The target was DhaL, the ADP-binding subunit of PEP-dependent dihydroxyacetone kinase 2 from Cloacibacillus.

Target sequence: MVKVMEKVRETAESYGGGDFKGMLSAVGMAVLNMGGGATVPLFGSLFSGMARAIPEGVSELTKEQLAEALKSGEARLLKFSKAPLGAKTMVDALTPAVAAFAECGGDIAASLEAARLAAHEGCMKTKDYVAHFGRAKNLGERALGVPDPGAVSVSIIFKAFAKTAAEN

Starting nanobody (VHH), numbered sequentially along the chain: QVQLVESGGGLVQPGGSLRLSCAASGFNIRFYLMNWYRQVPGQGLEWVTSIFLMGGTEYADSVKGRFTVSRDNPKSTVSLQMNSLKPEDTGVYYCMAEGVLEEGLKHWGQGTQVTVSS

Predicted starting complex, target first:
């Protein structure tokens, strides 16, 4: 899953269009072109879903626009995964993060920090879950004590978002 | 070319079983929500089942417990095991793939006839 975050960073940094919708669409496509299990297409659906909620040509997002983009990305990921909370998947980190961002009363940077903390907490809770989906379902109770790899990747993504917002 | 081809339909007596197959070509089904629909005589198109990217499944109430959907992404196939078939299950069964990237991107097969009759 470190490779997914590296691909996201590389694509975002090399995108020359100057608009968030185009950048997120490019990131979604780049992630989908990676190999791996079902988690890779679902990360692609997250970023493409975020891009769908952003108007054409927007180069800076309001907090409200980013909250809507995160909700749209989450909704699309859920449409294709149908993974409930507690099933030891990336959703266990994503859903709390999206909610925390929307519920935070501060600016974008404060809201991304709230989302980072929620993603991390949700990720760590997966240590206590038995996997019901994906490759990890074959481990059964052997997956206990290990966080879900997709949830770890979500946590890393929100950590990167929060870091970037804090430096600007 | 993008194509979905259903097979395995036929005539079967009530209580019997059939296994349908949907073979995909021209695209990678790992990026797709895979679905079965059916056209029942005298009725519209009816959703039967979906199999999601992580392997989860959902079934229409009318088939739950009797039908099992599965996918084999390396072989580019989706299967529908139909047990305890009833005359009400008679219809043309369609495979449909919905992609994660673009809203409204759907690929449909040509259908395979299933007839449940004495």
């Amino acid at each position: 899953m470190v490779k997914v975050m590296e691909k996201v960073r590389e694509t975002a940094e090399s995108y020359g269009g100057g608009d968030f919708k185009g950048m997120l669409s490019a990131v979604g496509m780049a992630v989908l072109n990676m190999g791996g299990g079902a988690t890779v297409p679902l990360f692609g659906s997250l970023f493409s879903g975020m891009a769908r909620a952003i108007p054409e040509g927007v180069s800076e997002l309001t907090k409200e626009q980013l909250a809507e983009a995160l909700k749209s990305g989450e909704a699309r990921l859920l449409k294709f995964s149908k993974a409930p909370l507690g099933a030891k998947t990336m959703v266990d980190a994503l859903t709390p993060a999206v909610a925390a961002f929307a519920e935070c009363g501060g600016d974008i940077a404060a809201s991304l920090e709230a989302a980072r903390l929620a993603a991390h907490e949700g990720c760590m809770k997966t240590k206590d879950y038995v996997a019901h989906f994906g490759r990890a379902k074959n481990l059964g109770e052997r997956a206990l004590g290990v966080p879900d790899p997709g949830a770890v990747s979500v946590s890393i993504i929100f950590k990167a978002f929060a870091k970037t917002a804090a430096e600007n | 070319q993008v194509q979905l081809v259903e097979s395995g339909g036929g005539l079967v007596q009530p209580g019997g079983s059939l296994r349908l197959s949907c073979a995909a070509s021209g695209f990678n089904i790992r990026f797709y929500l895979m679905n079965w629909y059916r056209q029942v005589p005298g009725q519209g198109l009816e959703w039967v089942t979906s199999i999601f990217l992580m392997g989860g499944t959902e079934y229409a109430d009318s088939v739950k417990g009797r039908f099992t959907v599965s996918r084999d992404n390396p072989k580019s196939t989706v299967s529908l095991q139909m047990n305890s078939l009833k005359p009400e299950d008679t219809g043309v069964y369609y495979c449909m793939a919905e992609g994660v990237l673009e809203e409204g991107l759907k690929h449909w097969g040509q259908g395979t006839q299933v007839t449940v009759s004495s």

All structures and outcomes described here were computed rather than measured.

The Leu33 to Arg variant showed reduced predicted binding relative to the starting design, the initial baseline. Leu33, in the binder's CDR1 loop, had rested against target Phe80, and the variant could not be placed reliably on the target. A long, charged side chain probably suited that aromatic neighbour poorly.

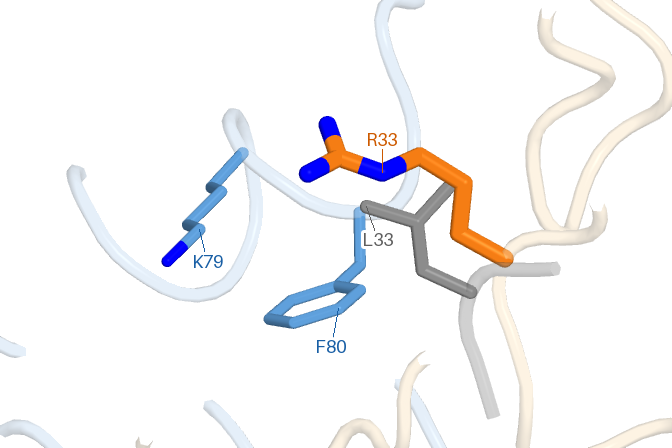
Leu33 to Arg near target Lys79 and Phe80, with the old side chain gray, the new one orange and target residues blue. The close-ups each come from a single predicted structure, whose polar contacts are dashed; the text counts only contacts that most of the models share.

Against the baseline, Phe31 to His with Phe52 to Glu was predicted to lose heavily on binding. In CDR1, Phe31 had touched target Leu32 and Pro41, while Phe52 in CDR2 had lain along target Lys79 through Lys82. No dependable binding mode emerged. Making both contacts more polar plausibly cost hydrophobic packing, though neither mutation could be blamed individually.

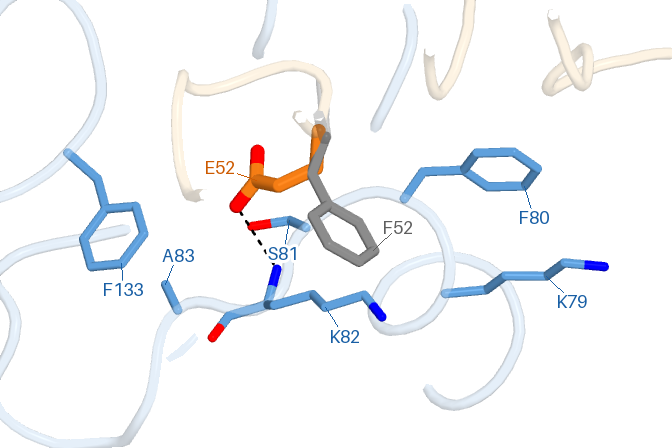
Phe52 to Glu beside target Lys79 through Ala83 and Phe133.

Owing to Leu53 to Glu and Gly56 to Ser, both in CDR2, the modelled complex weakened greatly. Leu53 had nestled among target Pro41, Leu42 and Phe80, sharing a backbone hydrogen bond with Phe80, whereas Gly56 only grazed target Phe133. The new contacts were uncertain, but burying a carboxylate among nonpolar groups is costly, making Glu53 the likelier cause.

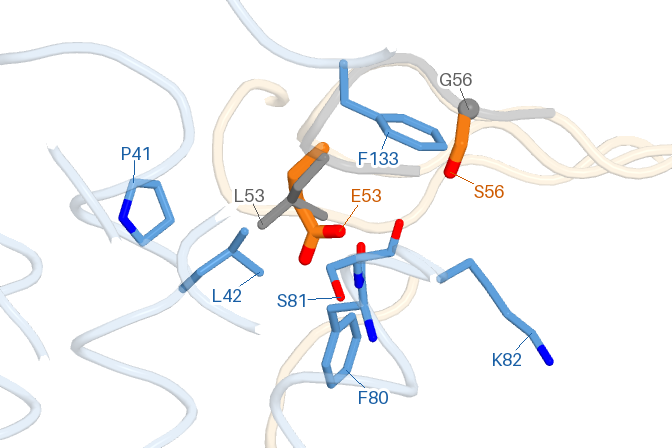
Leu53 to Glu and Gly56 to Ser, laid onto the baseline pose near target Pro41, Leu42, Phe80 and Phe133.

The Arg30 to Val variant's predicted affinity was roughly maintained, and the baseline kept arginine. This CDR1 residue had hydrogen-bonded to the backbone of target Met34, Gly36 and Gly37 and touched Pro41. Valine simply rested on target Gly37, while binder Val100 picked up a contact with target Pro41. The hydrogen bonds apparently added little, as is common where water competes for the same groups.

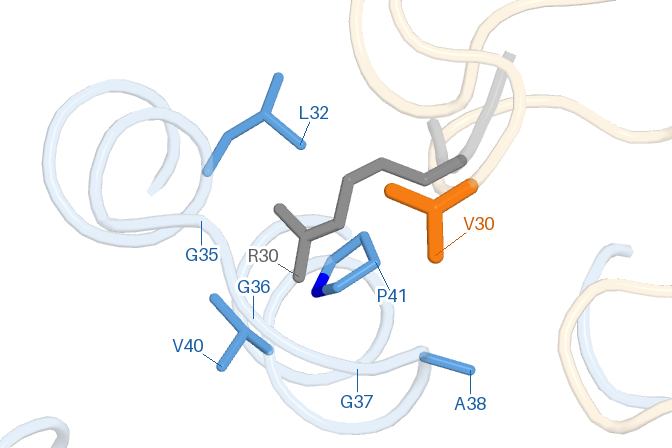
Arg30 to Val beside target Gly35 through Ala38 and Pro41.

For Leu33 to Glu with Leu53 to Phe, the predicted consequence was a large loss in complex formation. Both binder leucines had contacted target Phe80, and the variant found no convincing position. A charge beside that ring, a bulkier group against target Pro41 and Leu42, or both could have been responsible.

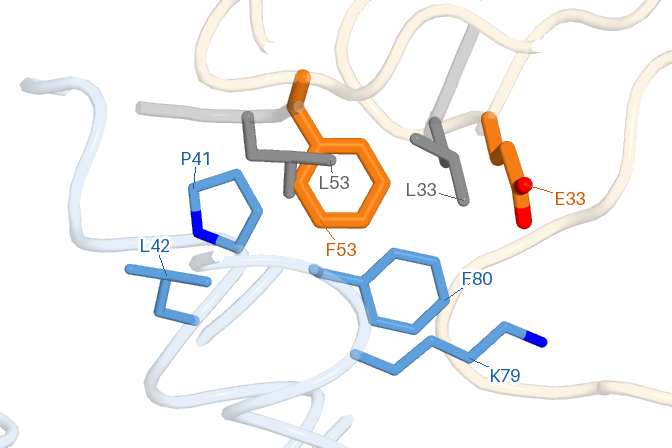
Leu33 to Glu and Leu53 to Phe with target Pro41, Leu42, Lys79 and Phe80.

With Leu53 to Pro and Val100 to Tyr, predicted binding suffered severely. Val100, in CDR3, had touched target Leu32 and Phe80 and hydrogen-bonded through its backbone to target Arg76. The variant's geometry was unresolved. Tyrosine may have been too large, while proline, which constrains the backbone and lacks an amide hydrogen, may have disturbed CDR2's bond to target Phe80.

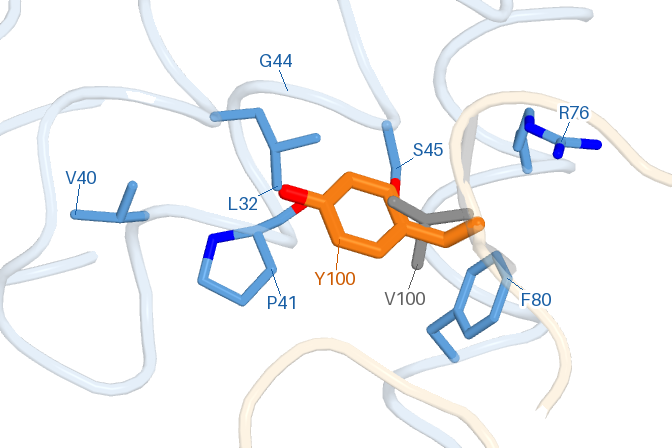
Val100 to Tyr among target Leu32, Pro41, Ser45, Arg76 and Phe80.

The variant combining Leu53 to Trp and Gly56 to Asp showed greatly reduced predicted binding. It gave no trustworthy structure. Tryptophan may have overfilled leucine's place between target Pro41, Leu42 and Phe80, but the new charge near target Phe133 could also have contributed.

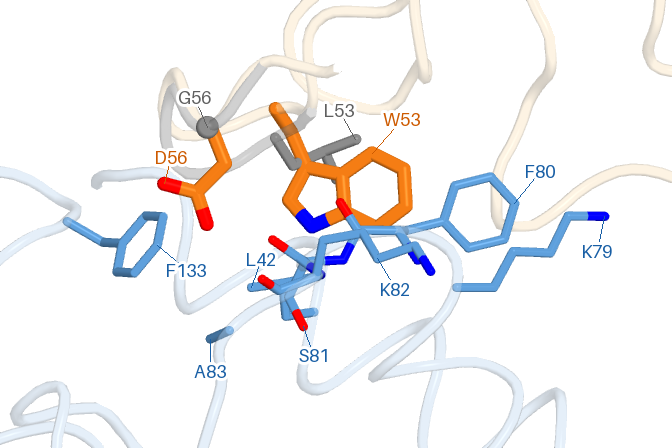
Leu53 to Trp and Gly56 to Asp, laid onto the baseline pose near target Leu42, Phe80, Lys82 and Phe133.

Against the baseline, Leu33 to Gly was predicted to win on binding, and the mutation was carried forward. Glycine only brushed target Phe80, where leucine had packed. Binder Leu101 gained target Gly44 but lost Met29, and binder Phe52 and Val100 lost target Lys79 and Leu32, respectively. These contacts did not explain the gain; perhaps removing the side chain let the loops settle more comfortably.

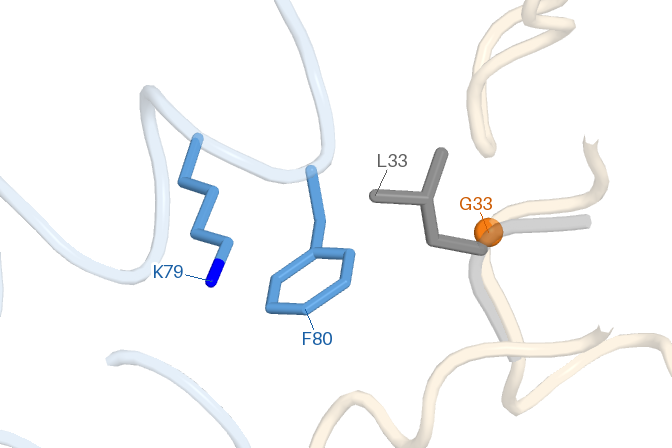
Leu33 to Gly near target Lys79 and Phe80.

Owing to Arg30 to Gly and Leu53 to Gln, the modelled complex weakened sharply relative to the new baseline. No reliable arrangement was found. Glycine could not supply arginine's side-chain bonds to target Gly36 and Gly37, but valine had been tolerated without them. Suspicion therefore fell more on the polar glutamine in leucine's hydrophobic site, although a more flexible CDR1 might also have mattered.

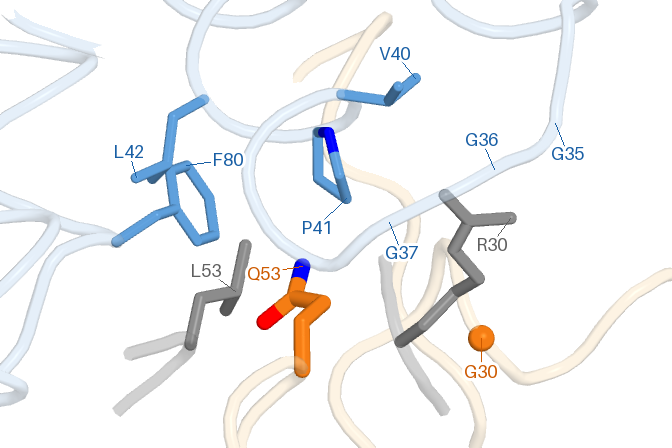
Arg30 to Gly and Leu53 to Gln with target Gly36, Gly37, Pro41, Leu42 and Phe80.

With Gly33 to Asn and Glu102 to Ile, predicted affinity decreased greatly. Gly33 had only skimmed target Phe80, as Glu102 in CDR3 had target Arg76, and the variant could not be positioned with confidence. Such faint contacts explained little, though restoring a side chain at binder position 33 may have undone glycine's benefit.

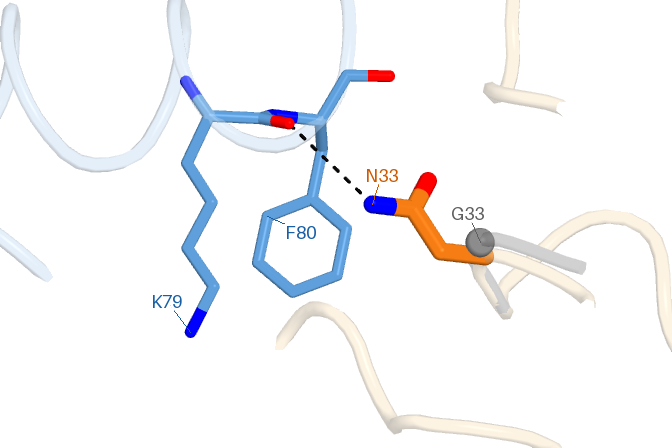
Gly33 to Asn near target Lys79 and Phe80.

For Val100 to Ala with Leu101 to Val, the predicted consequence was a gain in complex formation, and both CDR3 mutations entered the baseline. Ala100 gave up target Ser45 but kept the Phe80 contact and the backbone bond to Arg76. Val101 retained target Leu32 and Gly44, added Pro41, and hydrogen-bonded through its backbone to Ser48. Binder Glu102 also reached target Met29. The smaller side chains seemingly let the loop fit the target's helices more closely, although neither was tested alone.

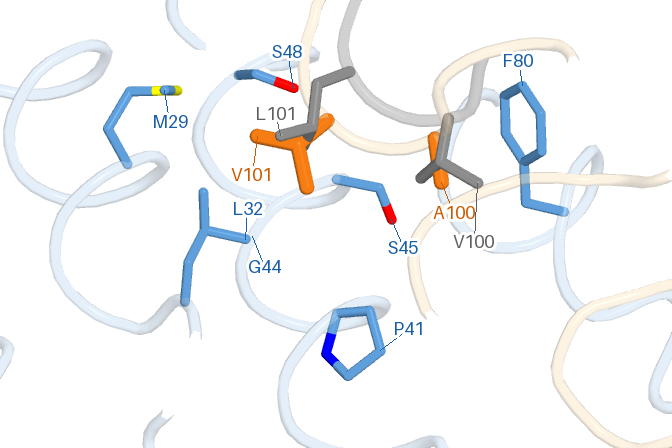
Val100 to Ala and Leu101 to Val among target Met29, Leu32, Pro41, Gly44, Ser48 and Phe80.

With Met54 to Leu and Gly56 to Arg, predicted binding improved, and this CDR2 pair was carried forward. Leu54 preserved methionine's contacts with target Leu42, Ser81, Thr89 and Phe133, along with the backbone bond to Gly134. Arg56 lay against target Lys82 and Phe133, where glycine had hardly reached the latter. The added packing or leucine's lower flexibility could have helped, but their contributions could not be separated.

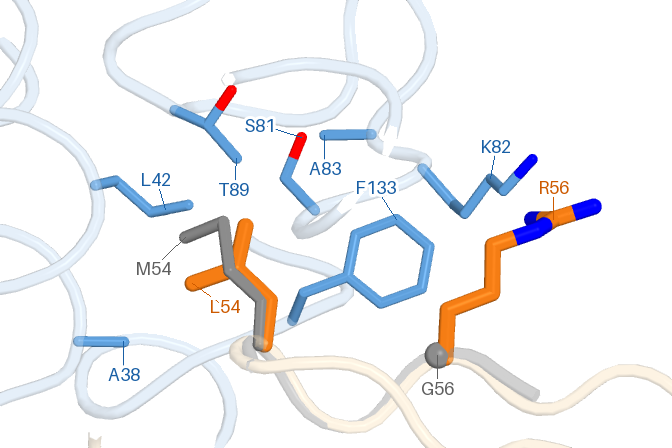
Met54 to Leu and Gly56 to Arg with target Leu42, Ser81, Lys82, Thr89 and Phe133.

The Phe31 to Leu variant showed reduced predicted binding compared with that baseline. Leucine still touched target Leu32 and Pro41 but no longer reached Val31. Binder Glu58 lost its salt bridge to target Lys82, and binder Val101 lost target Met29 while gaining a backbone bond to Arg76. The broader aromatic ring probably covered this hydrophobic patch better.

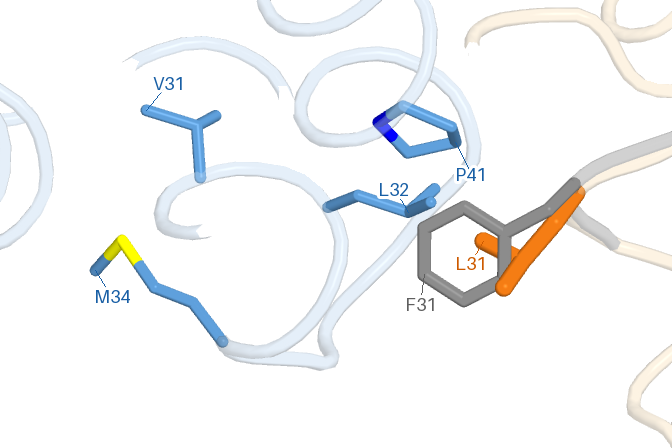
Phe31 to Leu beside target Val31, Leu32, Met34 and Pro41.

Against the baseline, Gly99 to Leu with Val101 to Ile was expected to lose by a wide margin. Leu99 kept the backbone bond to target Arg76 but added no packing. Ile101 held on to target Leu32, Gly44 and Ser48 while losing Met29 and Pro41. Binder Phe31 and Glu102 lost target Val31 and Met29, respectively, and binder Glu58 lost its salt bridge. Extra bulk in CDR3 may have shifted the binder enough to loosen even distant contacts.

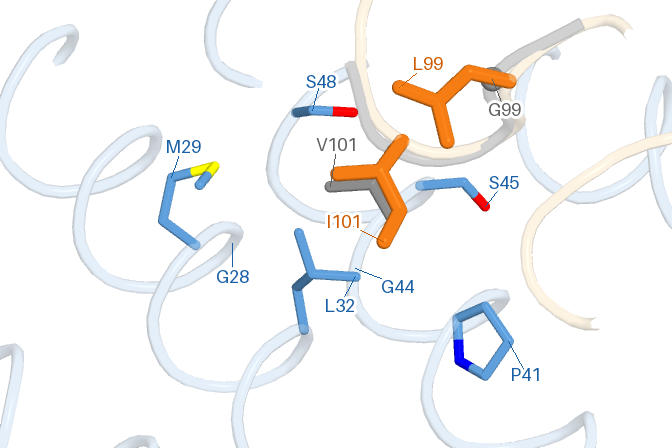
Gly99 to Leu and Val101 to Ile with target Met29, Leu32, Pro41, Gly44 and Ser48.

Owing to Phe52 to Arg and Ala100 to Met, the modelled complex weakened greatly. Phe52 had covered target Phe80, Ser81 and Lys82, and Ala100 had also touched Phe80; the new contacts could not be assigned reliably. Arginine may have been repelled by target Lys82, and methionine may have crowded a site that accepted alanine and valine.

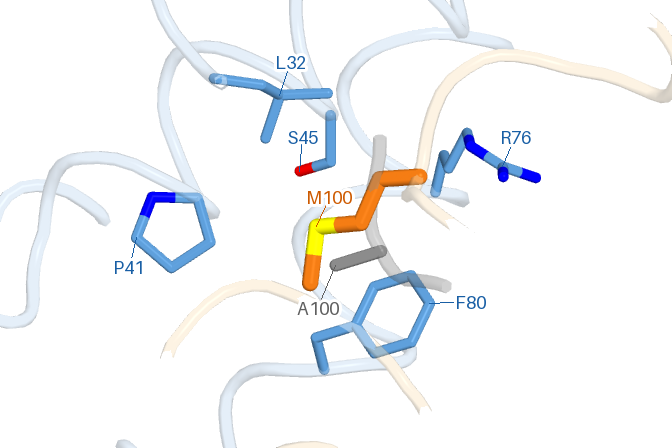
Ala100 to Met among target Leu32, Pro41, Ser45, Arg76 and Phe80.

With Leu53 to Asp and Glu102 to Leu, predicted affinity fell steeply. In this baseline, Glu102 touched target Met29 and Leu32 and made a backbone bond to Arg76, so replacing it may have mattered. No credible complex emerged, but aspartate would have put a charge against target Pro41, Leu42 and Phe80, a probable mismatch.

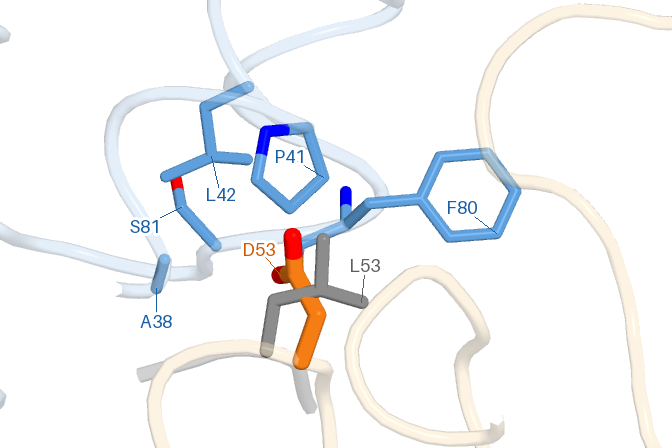
Leu53 to Asp, laid onto the baseline pose near target Pro41, Leu42 and Phe80.

The best design overall carried Leu33 to Gly, Met54 to Leu, Gly56 to Arg, Val100 to Ala and Leu101 to Val. It was predicted to bind far better than the starting nanobody, with a confidently modelled interface.

Final sequence: QVQLVESGGGLVQPGGSLRLSCAASGFNIRFYGMNWYRQVPGQGLEWVTSIFLLGRTEYADSVKGRFTVSRDNPKSTVSLQMNSLKPEDTGVYYCMAEGAVEEGLKHWGQGTQVTVSS

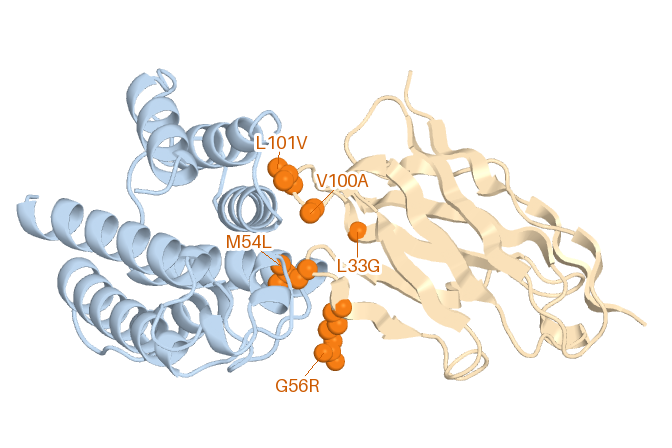
The whole final complex, with the target pale blue, the binder pale orange and side chains that differ from the start as orange spheres.

The predictions favored a binder that covered the target's hydrophobic surface around Leu32, Pro41, Leu42 and Phe80 with nonpolar side chains of closely matched size. On the binder, that meant phenylalanine at 31 and 52 and leucine at 53. Every variant that replaced Leu53 or Phe52 fared far worse, although each also carried a second mutation. Leu54 with Arg56 was favored near target Phe133. Small residues were preferred elsewhere in the binder: glycine at 33, and Ala100 with Val101 beside the retained Gly99, a stretch whose backbone bonded to target Arg76 and Ser48.

Around this core, binder Glu58, Glu98 and Glu103 formed modelled salt bridges with target Lys82, Lys79 and Arg52, respectively, though their importance was never tested directly, and binder position 30 accepted either arginine or valine. The predictions argued for avoiding charged or polar replacements at binder positions 33, 52 and 53, aromatic rings or proline at 53, a smaller side chain at 31, and added bulk at 99 through 101.